The binder covers a largely helical surface of YtrA, an HTH-type transcriptional repressor from Bacillota. An exposed isoleucine and a valine give this patch a hydrophobic centre, with arginines and a glutamine nearby and a proline-containing loop along one edge. The binder was a helical miniprotein of 80 residues.

Target sequence: MKLPIRVSEESREPIYHQIESQIKALIVGGQLSPGTSLPSIRALATELGCSVITTRRAYQNLEIKGFIKTAQGKGTFVREVEDTVQKETKHKAAYDAFRKAISQAEQLGCSREEMQMIFQQLMKEGK

Starting binder sequence: GKMTEEEFEALLEEAFNVKSLEEYFRIMGIALDKRGPSPENARRFNDYARRIIEAHERGDDFEYERLALEFERFFEEAVR

Structure prediction before any mutation:
Amino acid sequence: MKLPIRVSEESREPIYHQIESQIKALIVGGQLSPGTSLPSIRALATELGCSVITTRRAYQNLEIKGFIKTAQGKGTFVREVEDTVQKETKHKAAYDAFRKAISQAEQLGCSREEMQMIFQQLMKEGK
Amino acid sequence: GKMTEEEFEALLEEAFNVKSLEEYFRIMGIALDKRGPSPENARRFNDYARRIIEAHERGDDFEYERLALEFERFFEEAVR
């Protein structure tokens, strides 16, 4: 399968962390259900244009943190994540996304009040 | 007597599934010795393995990723 993730060598984040973060977000966001088969390390490395051992590092970190498991000779699969871990992971990801947006708005000179008005408008648009 | 393509691919799959970087390079070293043996290849392999492990240990993630790509290009050429 092809994962809907992308990596950038121009990012401030190492490639292994970009891979890890995006797969984790897909799992906790429900786009990858427990039991879903993930691409092999080699297949994903080819798709992303990065080294196999960089991809391996990302998968190992996800496995250590309980998001995936490798079954010898059968492949790598999404694990069921504990509710507490899932809620904390979603909260952290959302918090970081908003923090980045706020930083960018501050650089443009937006006041906190202006940001709050913009946020409320965006929330209405998303329903 | 060289190993078959199937045996070589099985060895590589084993390497990709080990838990430590040291075990990864141990198995990759076996694969290199079977498909691309030479004193030069052995020297370059050992240099890459040392440098990658050192970058990993000091948390130099960008150097780790750069060396990993170089190693894999070297390895593919050496076992061709």
């Amino acid at each position: 399968m092809k994962l809907p993730i992308r990596v950038s060598e121009e990012s401030r984040e190492p490639i292994y962390h970009q891979i890890e973060s995006q797969i984790k977000a897909l799992i906790v966001g429900g786009q990858l259900s427990p039991g879903t088969s993930l691409p092999s390390i080699r297949a994903l490395a080819t798709e992303l244009g990065c080294s196999v051992i960089t991809t391996r590092r990302a998968y190992q970190n996800l496995e250590i943190k309980g998001f995936i498991k490798t079954a010898q000779g059968k492949g790598t699969f999404v694990r069921e994540v504990e509710d507490t871990v899932q809620k904390e992971t979603k909260h952290k990801a959302a918090y970081d996304a908003f923090r980045k947006a706020i930083s960018q708005a501050e650089q443009l000179g937006c006041s906190r009040e202006e940001m709050q008005m913009i946020f409320q408008q965006l929330m209405k648009e998303g329903k | 007597g060289k190993m078959t393509e199937e045996e070589f691919e099985a060895l590589l799959e084993e390497a990709f599934n080990v838990k430590s970087l040291e075990e990864y390079f141990r198995i990759m070293g076996i694969a290199l010795d079977k498909r691309g043996p030479s004193p030069e290849n052995a020297r370059r392999f050992n240099d890459y393995a040392r440098r990658i492990i050192e970058a990993h240990e000091r948390g130099d993630d960008f150097e780790y990723e750069r060396l990993a790509l170089e190693f894999e290009r070297f390895f593919e050429e050496a076992v061709r």

All structures and binding effects described here were predicted by computation, and none was measured. Each trial made one swap in the parent sequence, meaning the best design up to that point.

## Trial 1: Phe16 to His

Phe16, in the binder's first helix, rested against target Arg42 and Val52 before it was swapped for His. The predicted effect was negative. The variant could not be placed on the target with confidence, so its contacts were unknown. A smaller, more polar ring probably made a poorer cover for the valine and the aliphatic stem of the arginine.

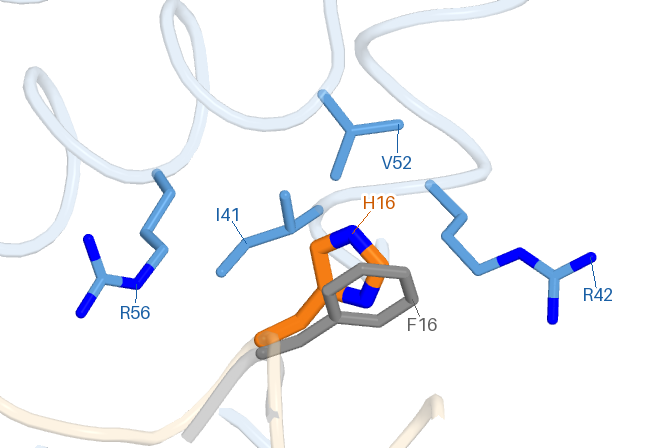
Phe16 to His is laid onto the parent's pose near target Ile41, Arg42, Val52 and Arg56, with the old side chain gray, the new one orange and target residues blue. Dashes in these pictures mark polar contacts in a single prediction; the text counts only contacts that most of the models share.

## Trial 2: Phe62 to Asn

This swap put Asn in place of Phe62, whose ring reached from the binder's fourth helix to target Glu13 and Pro14. The variant was predicted to bind worse, and no reliable pose emerged. Aromatic rings sit well against proline, and a short amide likely could not replace that surface.

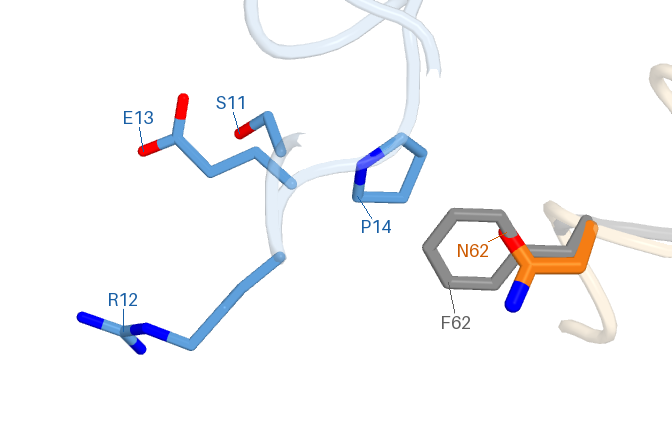
Phe62 to Asn is overlaid on the parent's pose beside target Ser11, Arg12, Glu13 and Pro14.

## Trial 3: Glu72 to Lys

Glu72, in the binder's fourth helix, touched target Ser51 and Val52 and hydrogen-bonded to the backbone of Val52 and Ile53. With Lys there, the design came out behind in the prediction, and its placement was uncertain. These target residues begin a helix, where exposed backbone NH groups favor an acceptor such as carboxylate. Lysine's positively charged amine was presumably a poor match.

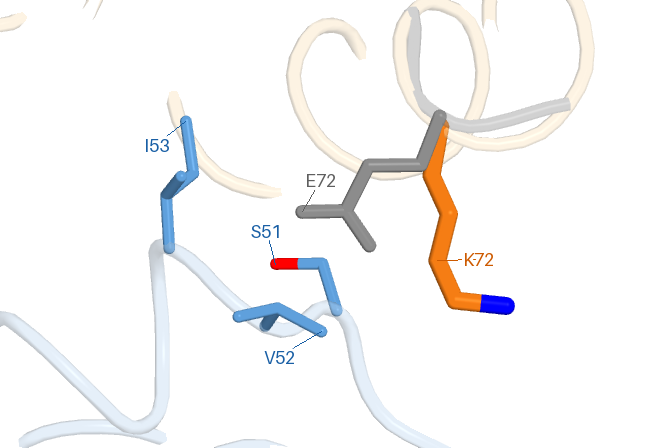
Glu72 to Lys is superimposed on the parent's pose with target Ser51, Val52 and Ile53.

## Trial 4: Lys19 to Leu

Leu replaced Lys19, a binder loop residue with a backbone hydrogen bond to target Gln60. Predicted binding was about the same, and the swap was not kept. Leu19 retained that bond, added a backbone bond to target Arg56 and leaned on Gln60, while binder Phe25 and Phe71 met target Ile53. The extra contacts brought no evident benefit.

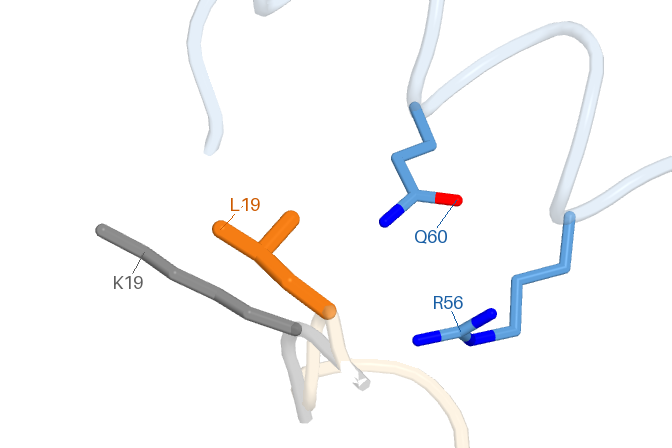
Lys19 to Leu is shown with target Arg56 and Gln60.

## Trial 5: Glu65 to Leu

Binder Glu65 lay against target Pro14, Ile15 and Thr54 and hydrogen-bonded to the backbone of Ile15 and Tyr16. Swapping it for Leu was predicted to impair binding. The modelled complex was too uncertain to read for contacts. Glu65 appeared to cap the start of another target helix, and leucine would have left those backbone NH groups without their partner.

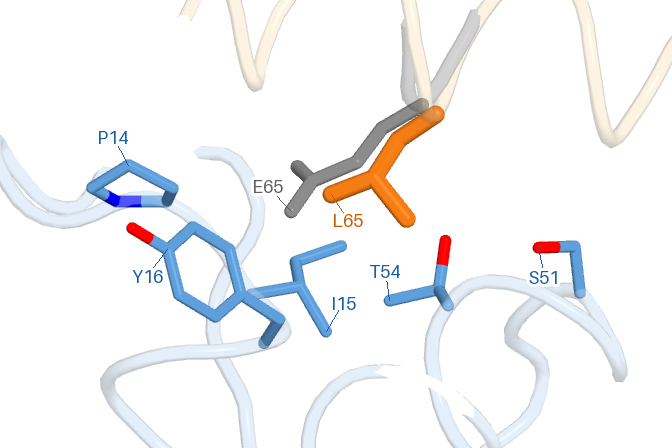
Glu65 to Leu is laid onto the parent's pose among target Pro14, Ile15, Tyr16, Ser51 and Thr54.

## Trial 6: Val18 to Ser

Ser took the place of Val18, in the loop after the binder's first helix, which made backbone hydrogen bonds to target Arg56 and Gln60. The variant was predicted to bind far more tightly and became the parent sequence. Ser18 kept the backbone bond to Arg56, though not to Gln60, and added a side-chain hydrogen bond to that arginine. Binder Tyr24 also came to rest on Arg56. The hydroxyl probably gave the guanidinium a polar partner that valine could not offer.

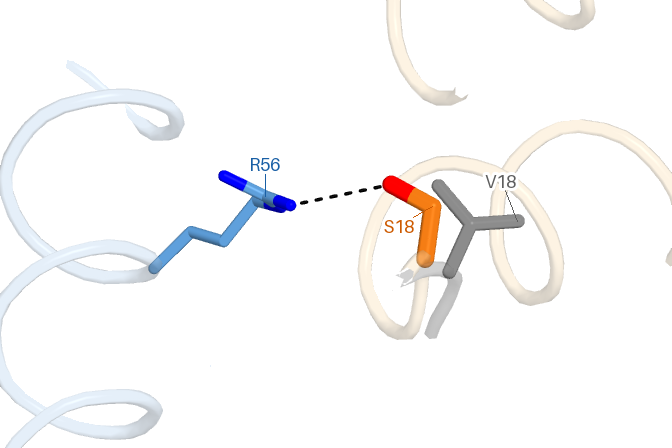
Val18 to Ser is shown next to target Arg56.

## Trial 7: Glu72 to Asp

Binder Glu72, which contacted target Ser51 and Val52 and bonded to the backbone of Val52 and Ile53, was shortened to Asp. The predicted effect was positive, and the swap was carried forward alongside Ser18. Asp72 still touched Ser51 and Val52, but bonded only to the Val52 backbone. Elsewhere, the backbone bond to target Gln60 passed from binder Lys19 to Ser18, and binder Ile52 reached target Ile53. The shorter acid may have preserved the helix cap while letting the surfaces settle closer.

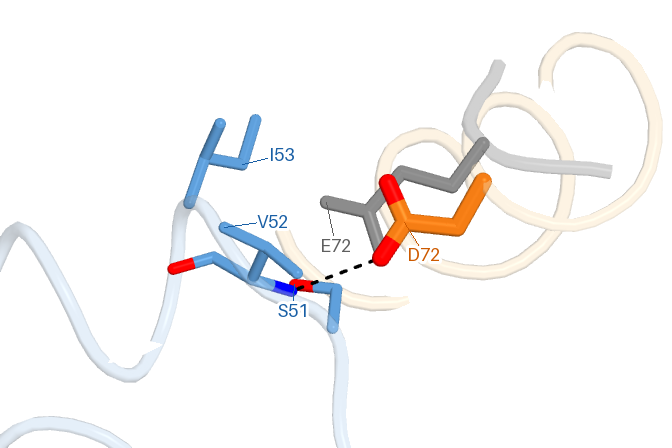
Glu72 to Asp appears with target Ser51, Val52 and Ile53.

## Trial 8: Lys34 to Asp

Lys34, in the binder's second helix, had no lasting contact with the target. Reversing its charge with Asp left predicted binding essentially unchanged, so the parent sequence stood. Asp34 also lacked a steady partner, which likely explained the indifference. At target Ile53, binder Phe25 gained contact and binder Ile52 lost it.

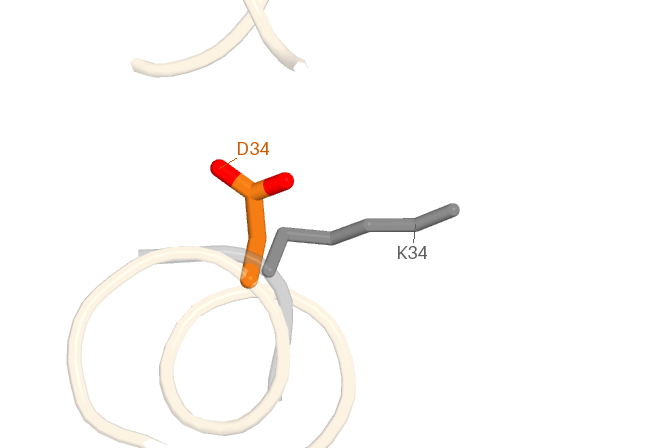
Lys34 to Asp is shown with no target residue near enough to draw.

## Trial 9: Ser20 to Thr

Binder Ser20, a loop residue with a backbone hydrogen bond to target Arg56, was swapped for Thr. The two designs came out about level in the prediction, and Ser stayed. Thr20 made the same bond, suggesting that the added methyl group mattered little to a main-chain interaction.

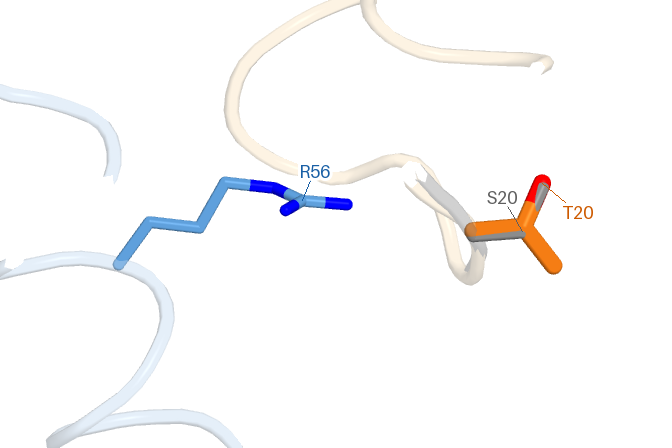
Ser20 to Thr is drawn beside target Arg56.

## Trial 10: Lys19 to Arg

Binder Lys19 now only grazed target Arg56 and Gln60. Swapping it for Arg had a neutral predicted effect and was not carried forward. Arg19 was just as loosely engaged. Together with the Leu variant, this suggested that the side chain here contributed little.

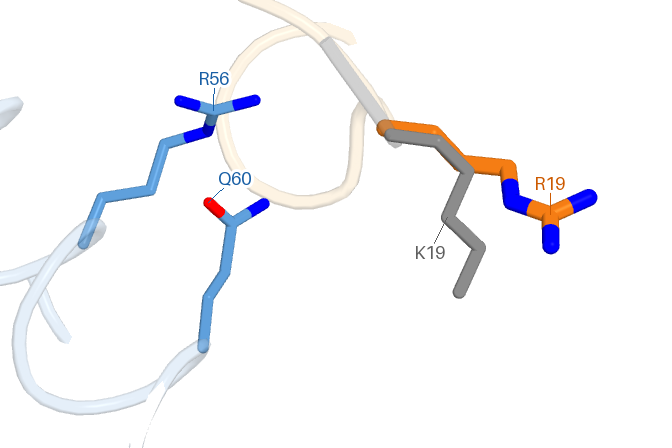
Lys19 to Arg appears near target Arg56 and Gln60.

## Trial 11: Asp72 to Trp

Trp replaced binder Asp72, which sat against target Ser51 and Val52 and bonded to the Val52 backbone. The variant was predicted to bind far more weakly, and no trustworthy arrangement of the complex was found. The indole could not accept the capping hydrogen bond and was probably too bulky for the site. As with Lys, giving up the acid appeared costly.

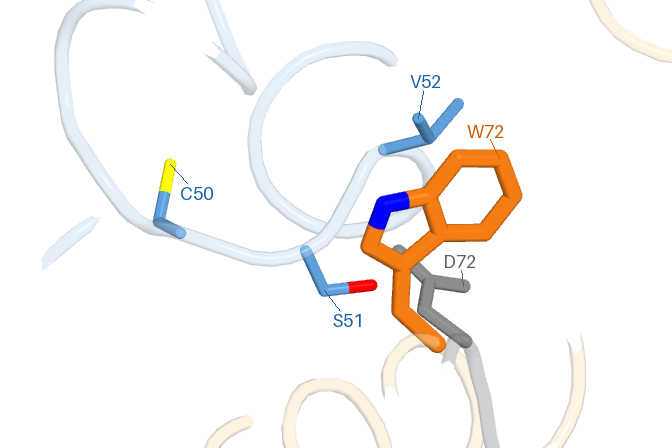
Asp72 to Trp is shown with target Cys50, Ser51 and Val52.

## Trial 12: Tyr64 to Leu

Tyr64, in the binder's fourth helix, lay on target Ile53 and Arg57. The swap to Leu was predicted to improve binding and joined the parent sequence. Leu64 itself only brushed Arg57, but binder Leu21 and Phe25 both gained contact with target Ile53. Removing the large ring may have let the binder's second helix close around that isoleucine.

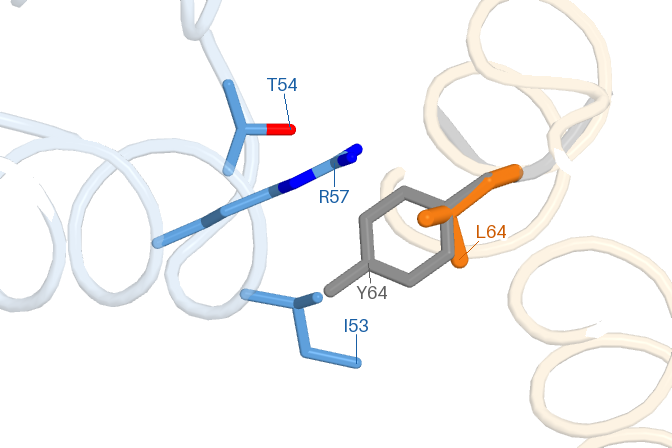
Tyr64 to Leu is drawn with target Ile53, Thr54 and Arg57.

## Trial 13: Ser20 to Thr with Leu64

Binder Ser20 still bonded to target Arg56 through its backbone when Thr was tried in the updated parent sequence. The prediction showed no real change, and Ser was retained. The bond persisted with Thr20, again pointing to a main-chain role.

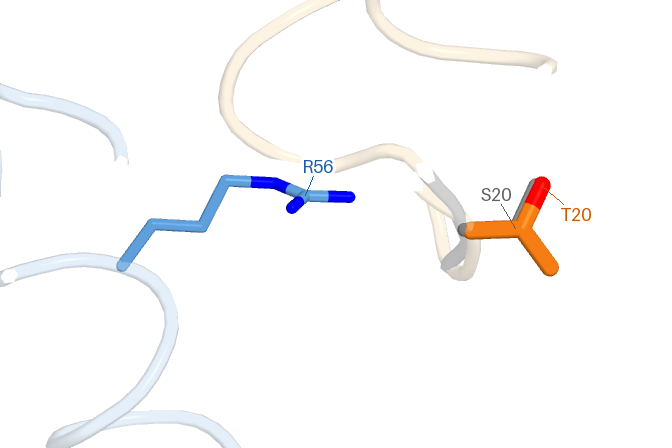
Ser20 to Thr is shown alongside target Arg56.

## Trial 14: Asp61 to Leu

Asp61, in the binder's fourth helix, touched target Pro14 and Tyr16 and formed a salt bridge with Arg57. Its Leu variant came out behind in the prediction and was dropped. Leu61 kept the contacts with Pro14 and Tyr16 but lost the salt bridge, so the charge pairing was the likely source of the difference.

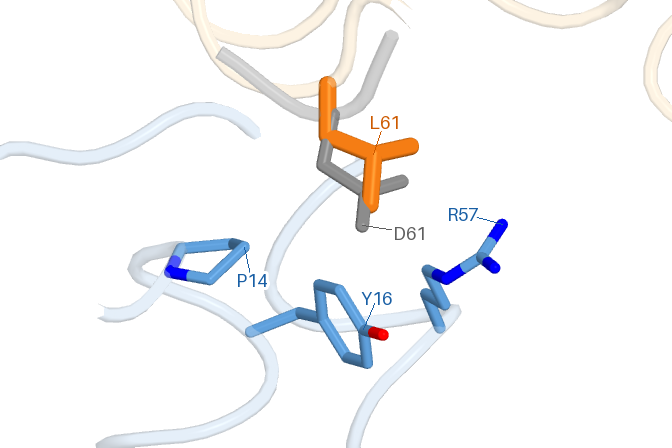
Asp61 to Leu appears among target Pro14, Tyr16 and Arg57.

## Trial 15: Ser18 to Thr

Thr replaced binder Ser18, which made backbone bonds to target Arg56 and Gln60 and a side-chain bond to Arg56. Predicted binding held steady, and Ser remained. Thr18 reproduced those bonds, and binder Leu69 gained contact with target Ser51. Thr resembles Val in shape but carries a hydroxyl, which supported that group as the reason for the earlier gain.

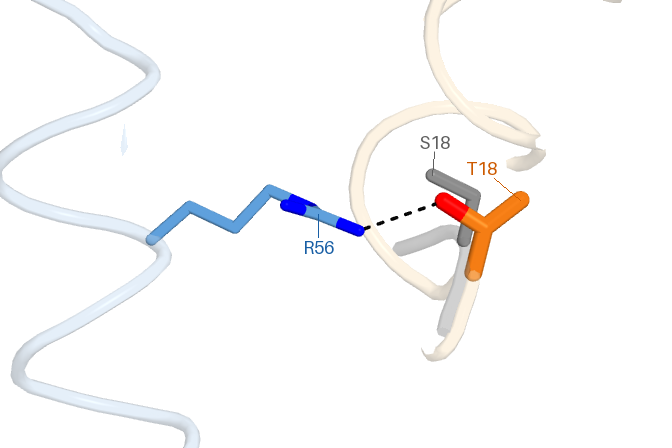
Ser18 to Thr is drawn next to target Arg56.

## Trial 16: Glu9 to Asp

Glu9, in the binder's first helix, formed a salt bridge with target Arg42. With Asp in its place, the design was predicted to bind about as well, and the swap was not adopted. The shorter side chain scarcely reached Arg42, implying that this bridge added little.

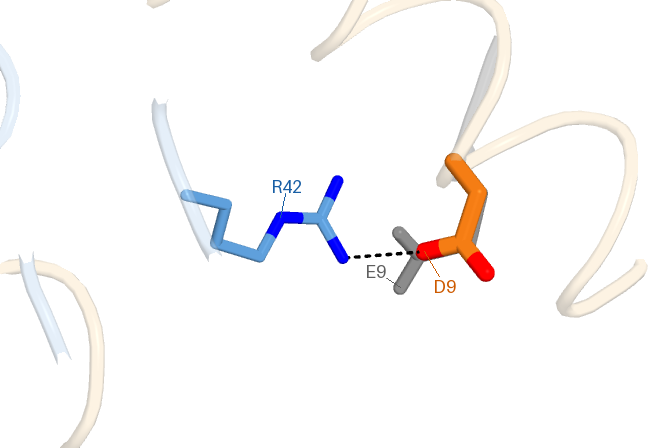
Glu9 to Asp is shown with target Arg42.

## The resulting design

The best design came from trial 12 and combined Val18 to Ser, Glu72 to Asp and Tyr64 to Leu. It was predicted to bind far better than the starting sequence, and its interface was modelled with confidence.

Final binder sequence: GKMTEEEFEALLEEAFNSKSLEEYFRIMGIALDKRGPSPENARRFNDYARRIIEAHERGDDFELERLALEFDRFFEEAVR

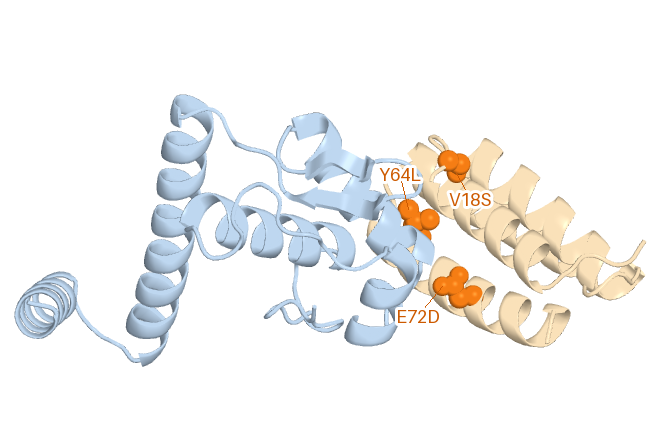
The whole final complex is shown with the target pale blue, the binder pale orange and the side chains that differ from the start as orange spheres.

## What YtrA wants from a binder

The predictions favored acids facing the starts of two target helices: binder Glu65 at target Ile15 and Tyr16, and binder Asp72, in preference to Glu, at target Val52. They also favored binder Asp61 opposite target Arg57, and a small hydroxyl side chain, Ser or Thr, at binder position 18 opposite target Arg56.

For nonpolar contact, they favored binder Phe16 on target Arg42 and Val52, and binder Phe62 on target Pro14. Leu was preferred to Tyr at binder position 64, in a model where binder Leu21, Tyr24, Phe25, Ile52 and Ala68 surrounded target Ile53, although those surrounding residues were never varied.

Binder positions 9, 19, 20 and 34 tolerated the swaps tried. The predictions argued against trading Phe16 or Phe62 for smaller polar residues, replacing the acids at 61 or 65 with leucine, and placing a positive or, above all, a bulky aromatic side chain at 72.